# Mutating a helical minibinder against a CoA-binding domain-containing protein

The starting design was an 85-residue minibinder that lay against its target, a CoA-binding domain-containing protein, using one face of its first helix. Every structure here was computed and every verdict on binding was inferred from those models, with nothing measured.

Target sequence: MRMNATDVIDEMLREARTIAVVGMSDKPERASFHVAAYLARNGFRVLPVNPVLKRVKVGDAEVDCYPTIEAAYAVTPVDLVDVFRASDAVPGIVDEVLRLGIGYLWLQDGVMHEEAVARAEAAGVKCVQNDCILREHGARA

Starting binder: MVEEFLDLKSQVYYALWYVRRDKDSASRRERREYRQRLRDYVRRVQEMRRRIRRAGDNSRQAREMMRDLEDMERRLRELLRELDR

Predicted structure:
Amino acid sequence: MRMNATDVIDEMLREARTIAVVGMSDKPERASFHVAAYLARNGFRVLPVNPVLKRVKVGDAEVDCYPTIEAAYAVTPVDLVDVFRASDAVPGIVDEVLRLGIGYLWLQDGVMHEEAVARAEAAGVKCVQNDCILREHGARA
Amino acid sequence: MVEEFLDLKSQVYYALWYVRRDKDSASRRERREYRQRLRDYVRRVQEMRRRIRRAGDNSRQAREMMRDLEDMERRLRELLRELDR
Repeated sequence: MRMNATDVIDEMLREARTIAVVGMSDKPERASFHVAAYLARNGFRVLPVNPVLKRVKVGDAEVDCYPTIEAAYAVTPVDLVDVFRASDAVPGIVDEVLRLGIGYLWLQDGVMHEEAVARAEAAGVKCVQNDCILREHGARA
Repeated sequence: MVEEFLDLKSQVYYALWYVRRDKDSASRRERREYRQRLRDYVRRVQEMRRRIRRAGDNSRQAREMMRDLEDMERRLRELLRELDR
């Protein structure tokens, strides 16, 4: 049983407006596809991030896909990075989150990296690990 | 197996959300489609539970996946009952 601080989750869901979905997929069966659709349909601005996709469907809309978090950030400042990558990608994502000054990091189900998250938290980033933003938001709606 | 489980889990919770949101305003056709989709998810959850049992995996991760699958099945069946009211 993995417990994240409830007040951190509540703050992130209340305050975030623009969410970068890292590891965005164009395959309907993948978690990032469903979660991105959910977020877009619940009032969040979703910026999909995947280095190999030019455009992708988010909910009912085909939108630009950004190759990096930085490219997305240049278009619209990012509040929260929502990660659907393998856990070994997390340290590099934390590096970019810190460099850009992004305050919220959410590692989805199956994604966790204790050392990298500790580093992000030490720098003031609020983090969630191994949890689903759709499930947490849905429970509160 | 873990990746397949995580994909199924996200699909199930997404369906639980939109069906619960929309069921009271859904047409008769839409309600039939919802029931069919939820039943399909029940079947897929049950098959994954059987696969985990057949593997004999007693790890902490396997036990957690099994508990999640049981919860998912319970929630799907509850929503199916709601659709029948």

At one end of the contact strip, binder Glu3 and Asp7 formed salt bridges with target Arg30, while binder Leu6 and Lys9 met target Asp109. In the middle, binder Ser10 rested on target Ala31, and binder Gln11 reached target Glu29 and His34. Farther along, the binder's Tyr13 lay against target Arg135, and its Tyr14 and Trp17 covered a helical surface made of target His34, Tyr38, Arg41 and Leu134.

Each step below tested one binder mutation against the working design, meaning the best one found up to that point.

## Step 1: L6N

L6N was predicted to strengthen binding. Binder Leu6 had simply leaned on Asp109 in a target loop, whereas asparagine kept that contact and added a hydrogen bond to the residue's backbone. A small amide plausibly suited this polar spot better than a hydrocarbon. New packing also appeared between binder Lys9, Tyr14 and Trp17 and target Asp109, Ala37 and Asn42, respectively. Asn6 went into the working design.

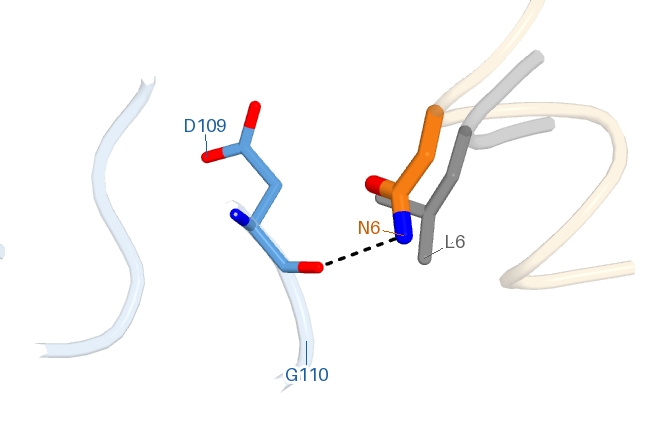
L6N beside target Asp109 and Gly110, with the old side chain in gray, the new one in orange and target residues in blue. Dashes in these pictures mark polar contacts in a single prediction; the discussion ignores those that don't recur across predictions.

## Step 2: Q11K

Q11K was expected to hurt badly. Binder Gln11 had hydrogen-bonded to the backbone of target Glu29 and packed against His34, but the lysine variant could not be placed on the target with confidence. Losing the amide and adding positive charge near target Arg30 were both possible causes. Gln11 stayed.

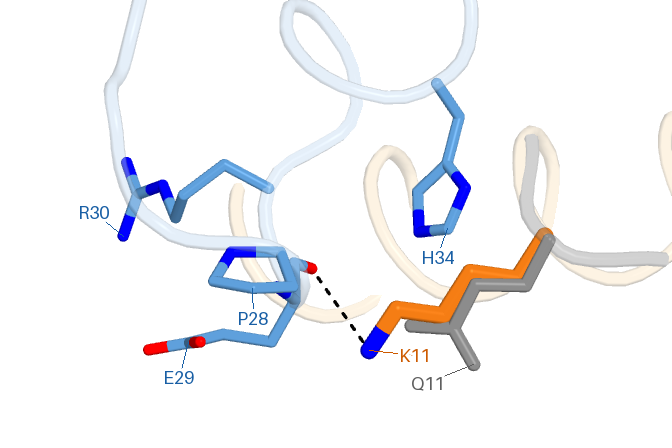
Q11K with target Pro28, Glu29, Arg30 and His34.

## Step 3: K9R

With K9R, predicted binding became stronger. Binder Lys9 had formed a salt bridge with target Asp109 while sitting near the like charge of target Arg135. Arginine kept both relationships and now packed against Arg135, although it no longer packed on Asp109. Flat guanidinium groups can lie together despite their charge, which may explain the gain.

Elsewhere, binder Gln11 picked up packing on target Glu29, and binder Asn6 lost its backbone hydrogen bond. Arg9 was carried forward alongside Asn6.

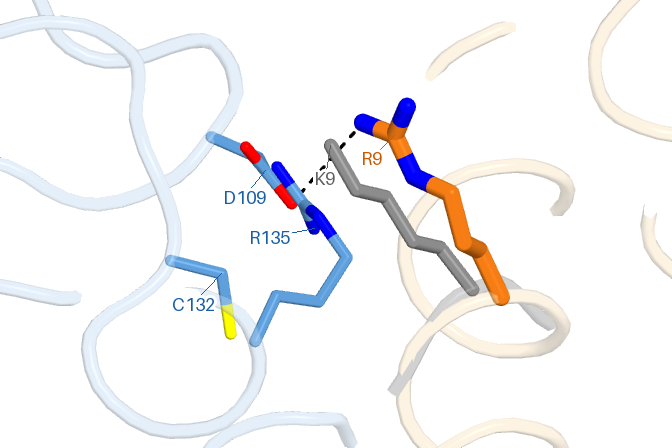
K9R with target Asp109, Cys132 and Arg135.

## Step 4: N6R

N6R was predicted to weaken binding sharply. Where binder Asn6 had packed on target Asp109, arginine only grazed Asp109 and Gly110. The binder shifted, and its Arg9 came off target Arg135. A nearby acid was evidently no guarantee of a salt bridge, and the long side chain probably fitted this spot less well than either leucine or asparagine. Asn6 was kept.

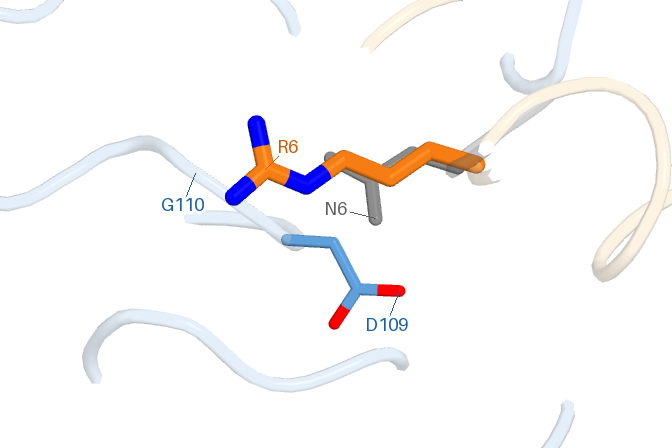
N6R next to target Asp109 and Gly110.

## Step 5: Y14S

The Y14S mutation was expected to hurt. Binder Tyr14 had packed against target His34, Ala37, Tyr38 and Leu134 and hydrogen-bonded to Arg41. With serine there, the binder took a different pose, in which the new residue hydrogen-bonded to target Arg85. Serine was presumably too small to cover the original patch, so the working design retained its tyrosine.

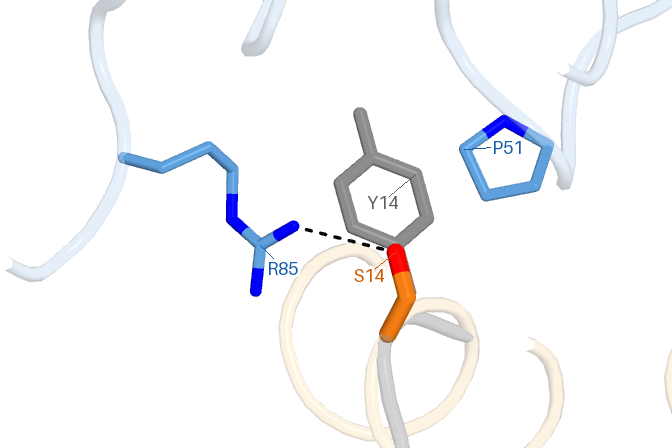
Y14S with target Pro51 and Arg85, the old binder overlaid on the new pose.

## Step 6: E3R

A steep drop in predicted binding followed E3R. Binder Glu3 had paired with target Arg30, and reversing the charge would have turned that attraction into repulsion. The model instead placed the binder differently, with its Arg3 bridging to target Glu70 and packing against the like-charged Arg99. That new salt bridge apparently did not make up for leaving the original pose, and Glu3 remained.

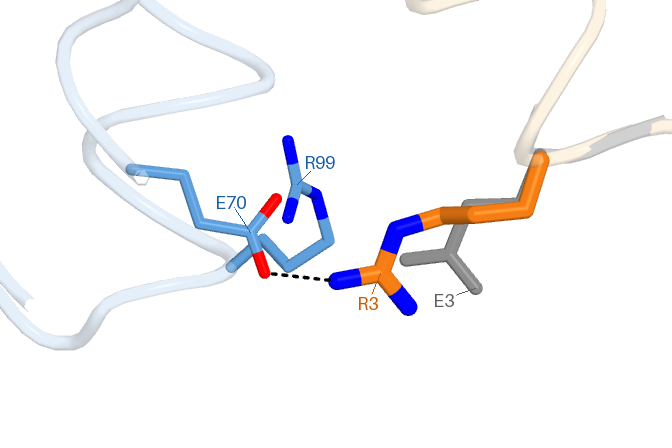
E3R near target Glu70 and Arg99, with the old binder laid onto the new pose.

## Step 7: Y14L

Y14L was predicted to weaken binding greatly. The broad contact of binder Tyr14 with target His34, Ala37, Tyr38 and Leu134 gave way to a model with no reliable placement. Since both serine and leucine fell short, neither a hydroxyl nor hydrophobicity seemed sufficient alone. The site likely favored tyrosine's flat ring and its reach toward target Arg41, and the mutation was dropped.

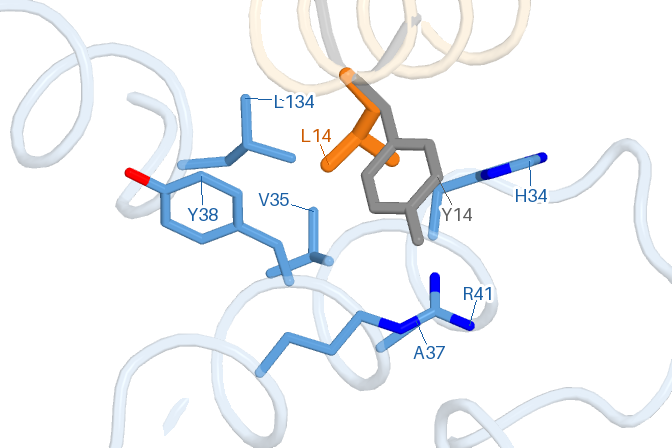
Y14L laid onto the earlier pose, among target His34, Val35, Ala37, Tyr38, Arg41 and Leu134.

## Step 8: Q11R

Q11R was expected to hurt binding. Like binder Gln11, the arginine packed on target Glu29 and His34, but its backbone hydrogen bond went to Pro28 instead of Glu29. Taken with the lysine result, this suggested that a neutral amide of glutamine's length suited the loop edge better than a longer, positive side chain. The working design kept Gln11.

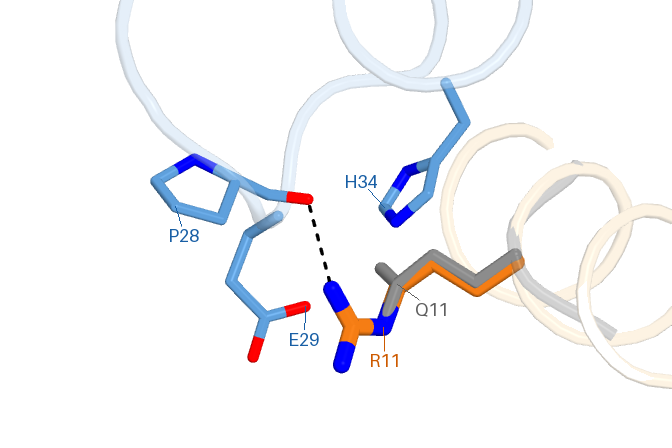
Q11R against target Pro28, Glu29 and His34.

## Step 9: D7N

For D7N, the prediction was much weaker binding. Binder Asp7 had packed on target Arg30, formed a salt bridge with it and accepted a hydrogen bond from the backbone of Ala31. Asparagine made only glancing contact with those residues. Because the two side chains are nearly the same size, the result pointed to the charged carboxylate as the important feature. Asp7 was retained.

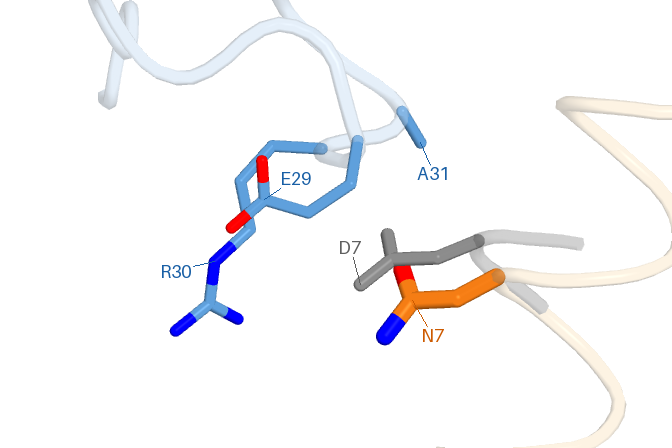
D7N beside target Glu29, Arg30 and Ala31.

## Step 10: D7H

D7H was also expected to hurt severely. Binder Asp7 had engaged both target Arg30 and the Ala31 backbone, whereas the histidine variant yielded no trustworthy pose. Histidine is bulkier and lacks the negative charge, so it probably could not serve either partner as well. The working design did not change.

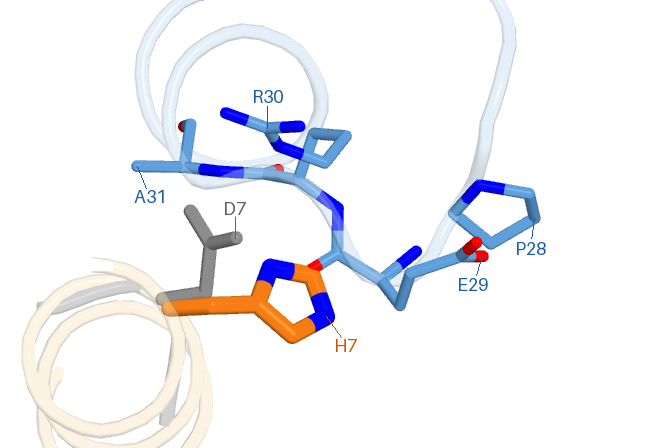
D7H laid onto the earlier pose, with target Pro28, Glu29, Arg30 and Ala31.

## Step 11: S10T

S10T was predicted to strengthen binding substantially. Binder Ser10 and the threonine replacing it both packed on target Ala31, so the contacts alone did not explain the gain. One reasonable inference was that the extra methyl group filled a little spare room in the middle of the interface while preserving the hydroxyl. Thr10 joined Asn6 and Arg9 in the working design.

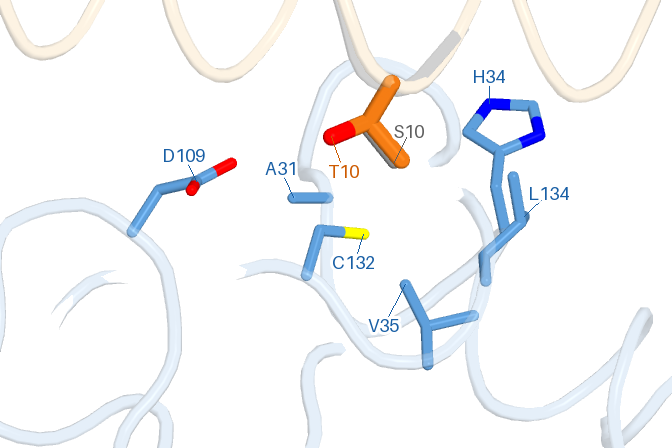
S10T with target Ala31, His34, Val35, Asp109, Cys132 and Leu134.

## Step 12: R21G

R21G was expected to hurt a great deal. Binder Arg21 had only brushed target Arg41, and glycine made no consistent contact with the target. So small a change in contacts hardly accounted for the result. Glycine tends to destabilize helices, however, and may have loosened the one carrying the binding residues. Arg21 stayed in place.

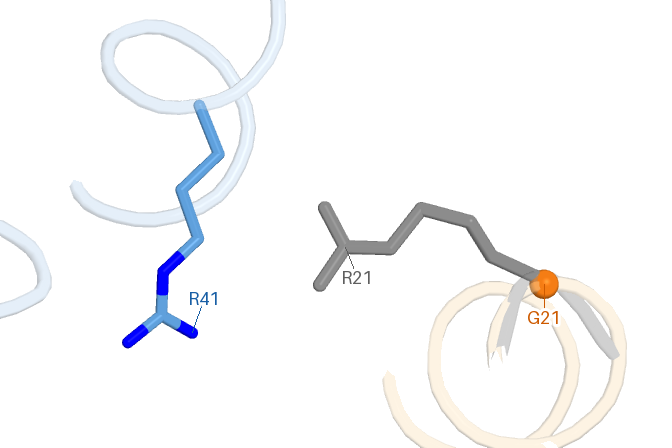
R21G near target Arg41.

## Step 13: D7T

Predicted binding weakened markedly with D7T. Binder Asp7's salt bridge to target Arg30 and hydrogen bond to Ala31 disappeared, the binder adopted another pose, and threonine found no lasting partner. All three replacements at this position had removed the carboxylate, which supported the idea that it anchored the binder to this loop. Asp7 was again kept.

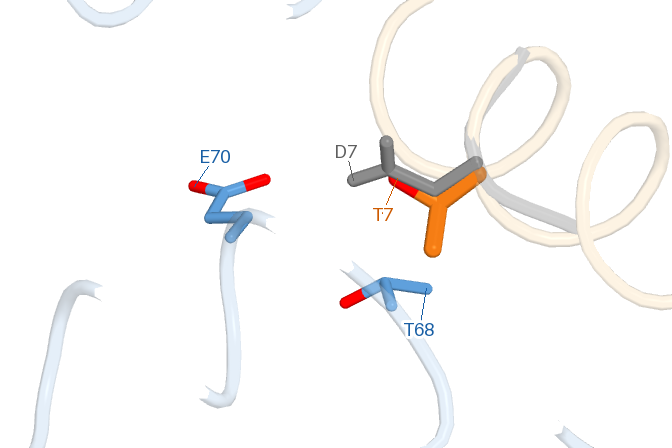
D7T with target Thr68 and Glu70, the old binder superimposed on the new pose.

## Step 14: T10W

T10W was predicted to weaken binding by a wide margin. Binder Thr10 had sat against target Ala31, but tryptophan ended up on target Val22, Gly23, Asn50, Pro51 and Ala86 in a different pose. The original site seemingly had room for an added methyl group but not for an indole. Extensive packing elsewhere did not compensate, and Thr10 remained.

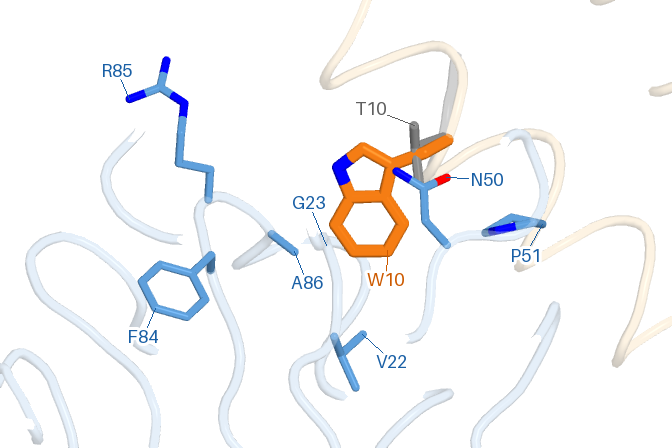
T10W among target Val22, Gly23, Asn50, Pro51 and Ala86, with the old binder laid onto the new pose.

## Step 15: Y18F

Y18F left predicted binding essentially unchanged. Binder Tyr18 had only skimmed target Arg41, and phenylalanine did the same. The hydroxyl therefore seemed to contribute little at this edge of the interface. With no clear gain from removing it, the working design kept Tyr18.

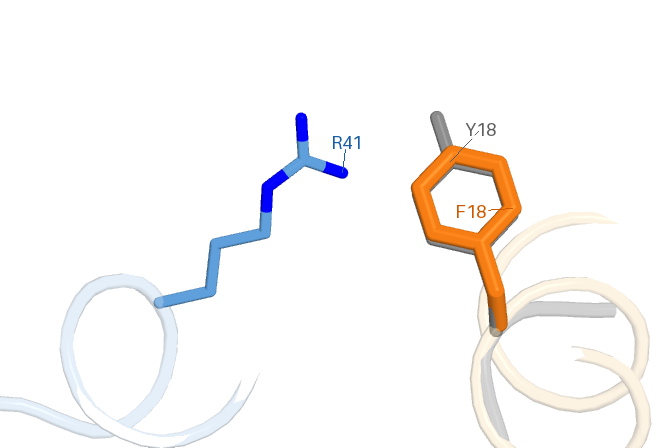
Y18F alongside target Arg41.

## Step 16: E3K

E3K was expected to hurt considerably. Binder Glu3's salt bridge with target Arg30 was lost, and lysine held no stable contact in its place. The pose shifted, and binder Asp7 also stopped packing on Arg30. As with arginine at this position, a positive charge probably disrupted the acidic pair facing that target residue. Glu3 was retained.

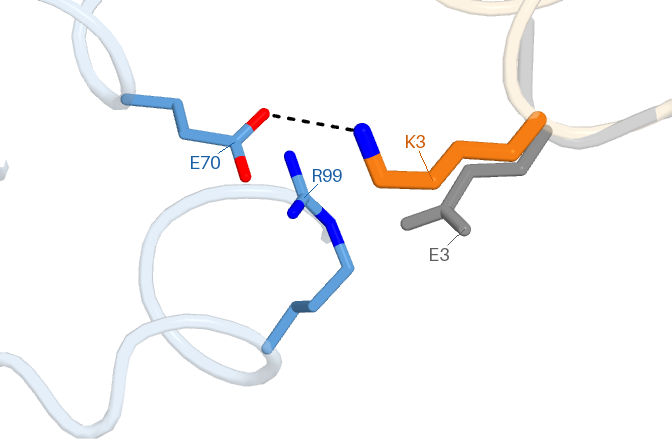
E3K with target Glu70 and Arg99, the old binder overlaid on the new pose.

## Step 17: W17L

The W17L variant was predicted to bind more weakly. Binder Trp17 had packed on target Tyr38 and Arg41. Leucine kept Tyr38 but traded Arg41 for Leu134 and Gly138. It still offered a hydrophobic surface, though presumably a poorer match than a broad indole, which can lie against both an aromatic ring and an arginine. Trp17 stayed.

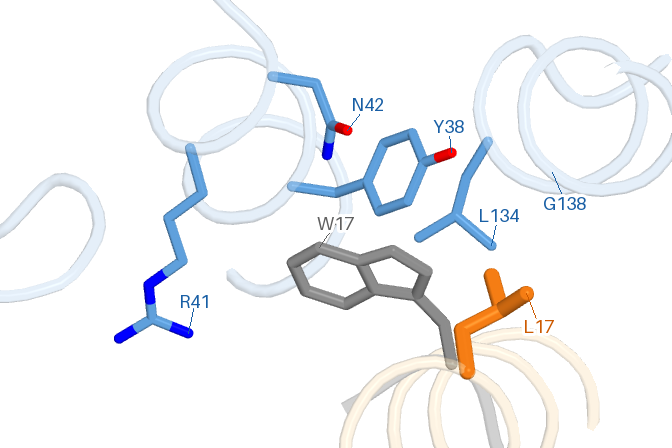
W17L with target Tyr38, Arg41, Asn42, Leu134 and Gly138.

## Step 18: W17Q

W17Q was expected to hurt heavily. In place of binder Trp17's packing on target Tyr38 and Arg41, glutamine made only faint contact with Tyr38, Leu134, Gly138 and Ala139. The order of tryptophan, then leucine, then glutamine suggested that this site rewarded a large nonpolar surface. The mutation was not adopted.

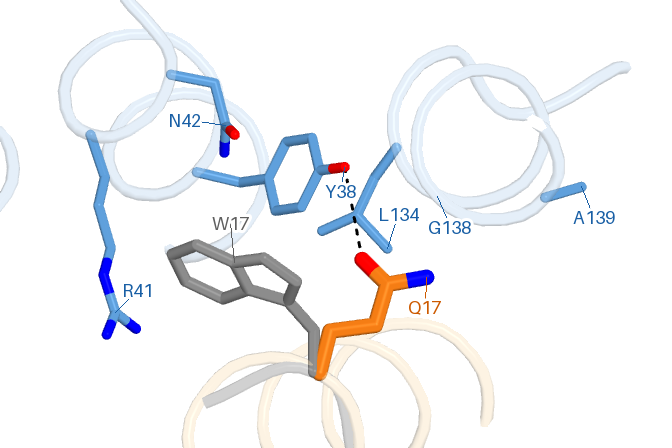
W17Q with target Tyr38, Arg41, Leu134, Gly138 and Ala139.

## The design with L6N, K9R and S10T

The best design overall carried L6N, K9R and S10T. It had a confidently modelled interface and was predicted to bind far more strongly than the start.

Final binder: MVEEFNDLRTQVYYALWYVRRDKDSASRRERREYRQRLRDYVRRVQEMRRRIRRAGDNSRQAREMMRDLEDMERRLRELLRELDR

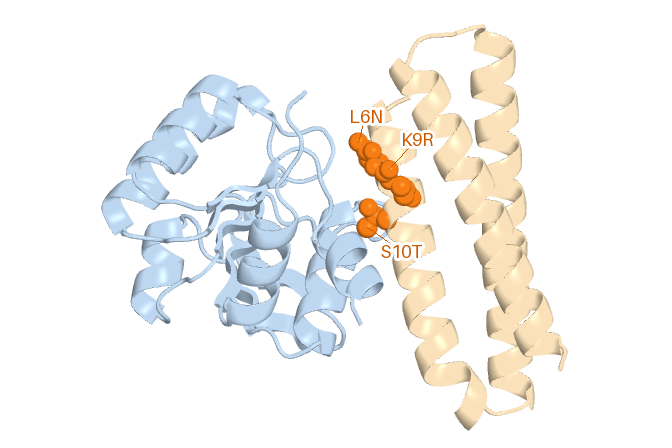
The whole final complex, with the target in pale blue, the binder in pale orange and the side chains that differ from the start as orange spheres.

## What this target wants from a binder

The predictions favored a helix with acidic residues at one end of its binding face and aromatic ones at the other. Binder Glu3 and Asp7 both paired with target Arg30, and Asp7 also engaged the Ala31 backbone. At the aromatic end, binder Tyr14 covered target His34, Ala37, Tyr38 and Leu134, while binder Trp17 lay on Tyr38 and Arg41. Binder Tyr13 packed on target Arg135 but was never varied.

Between those ends, the models preferred a compact asparagine at binder position 6 beside target Asp109, and arginine at 9 between Asp109 and Arg135. They also favored threonine at 10 over target Ala31, and glutamine at 11 against Glu29 and His34. Position 18 accepted either tyrosine or phenylalanine.

The changes to avoid, by these predictions, were positive residues at binder positions 3, 6 and 11, loss of the carboxylate at 7, a bulky ring at 10, smaller nonaromatic side chains at 14 or 17, and glycine in the helix at 21.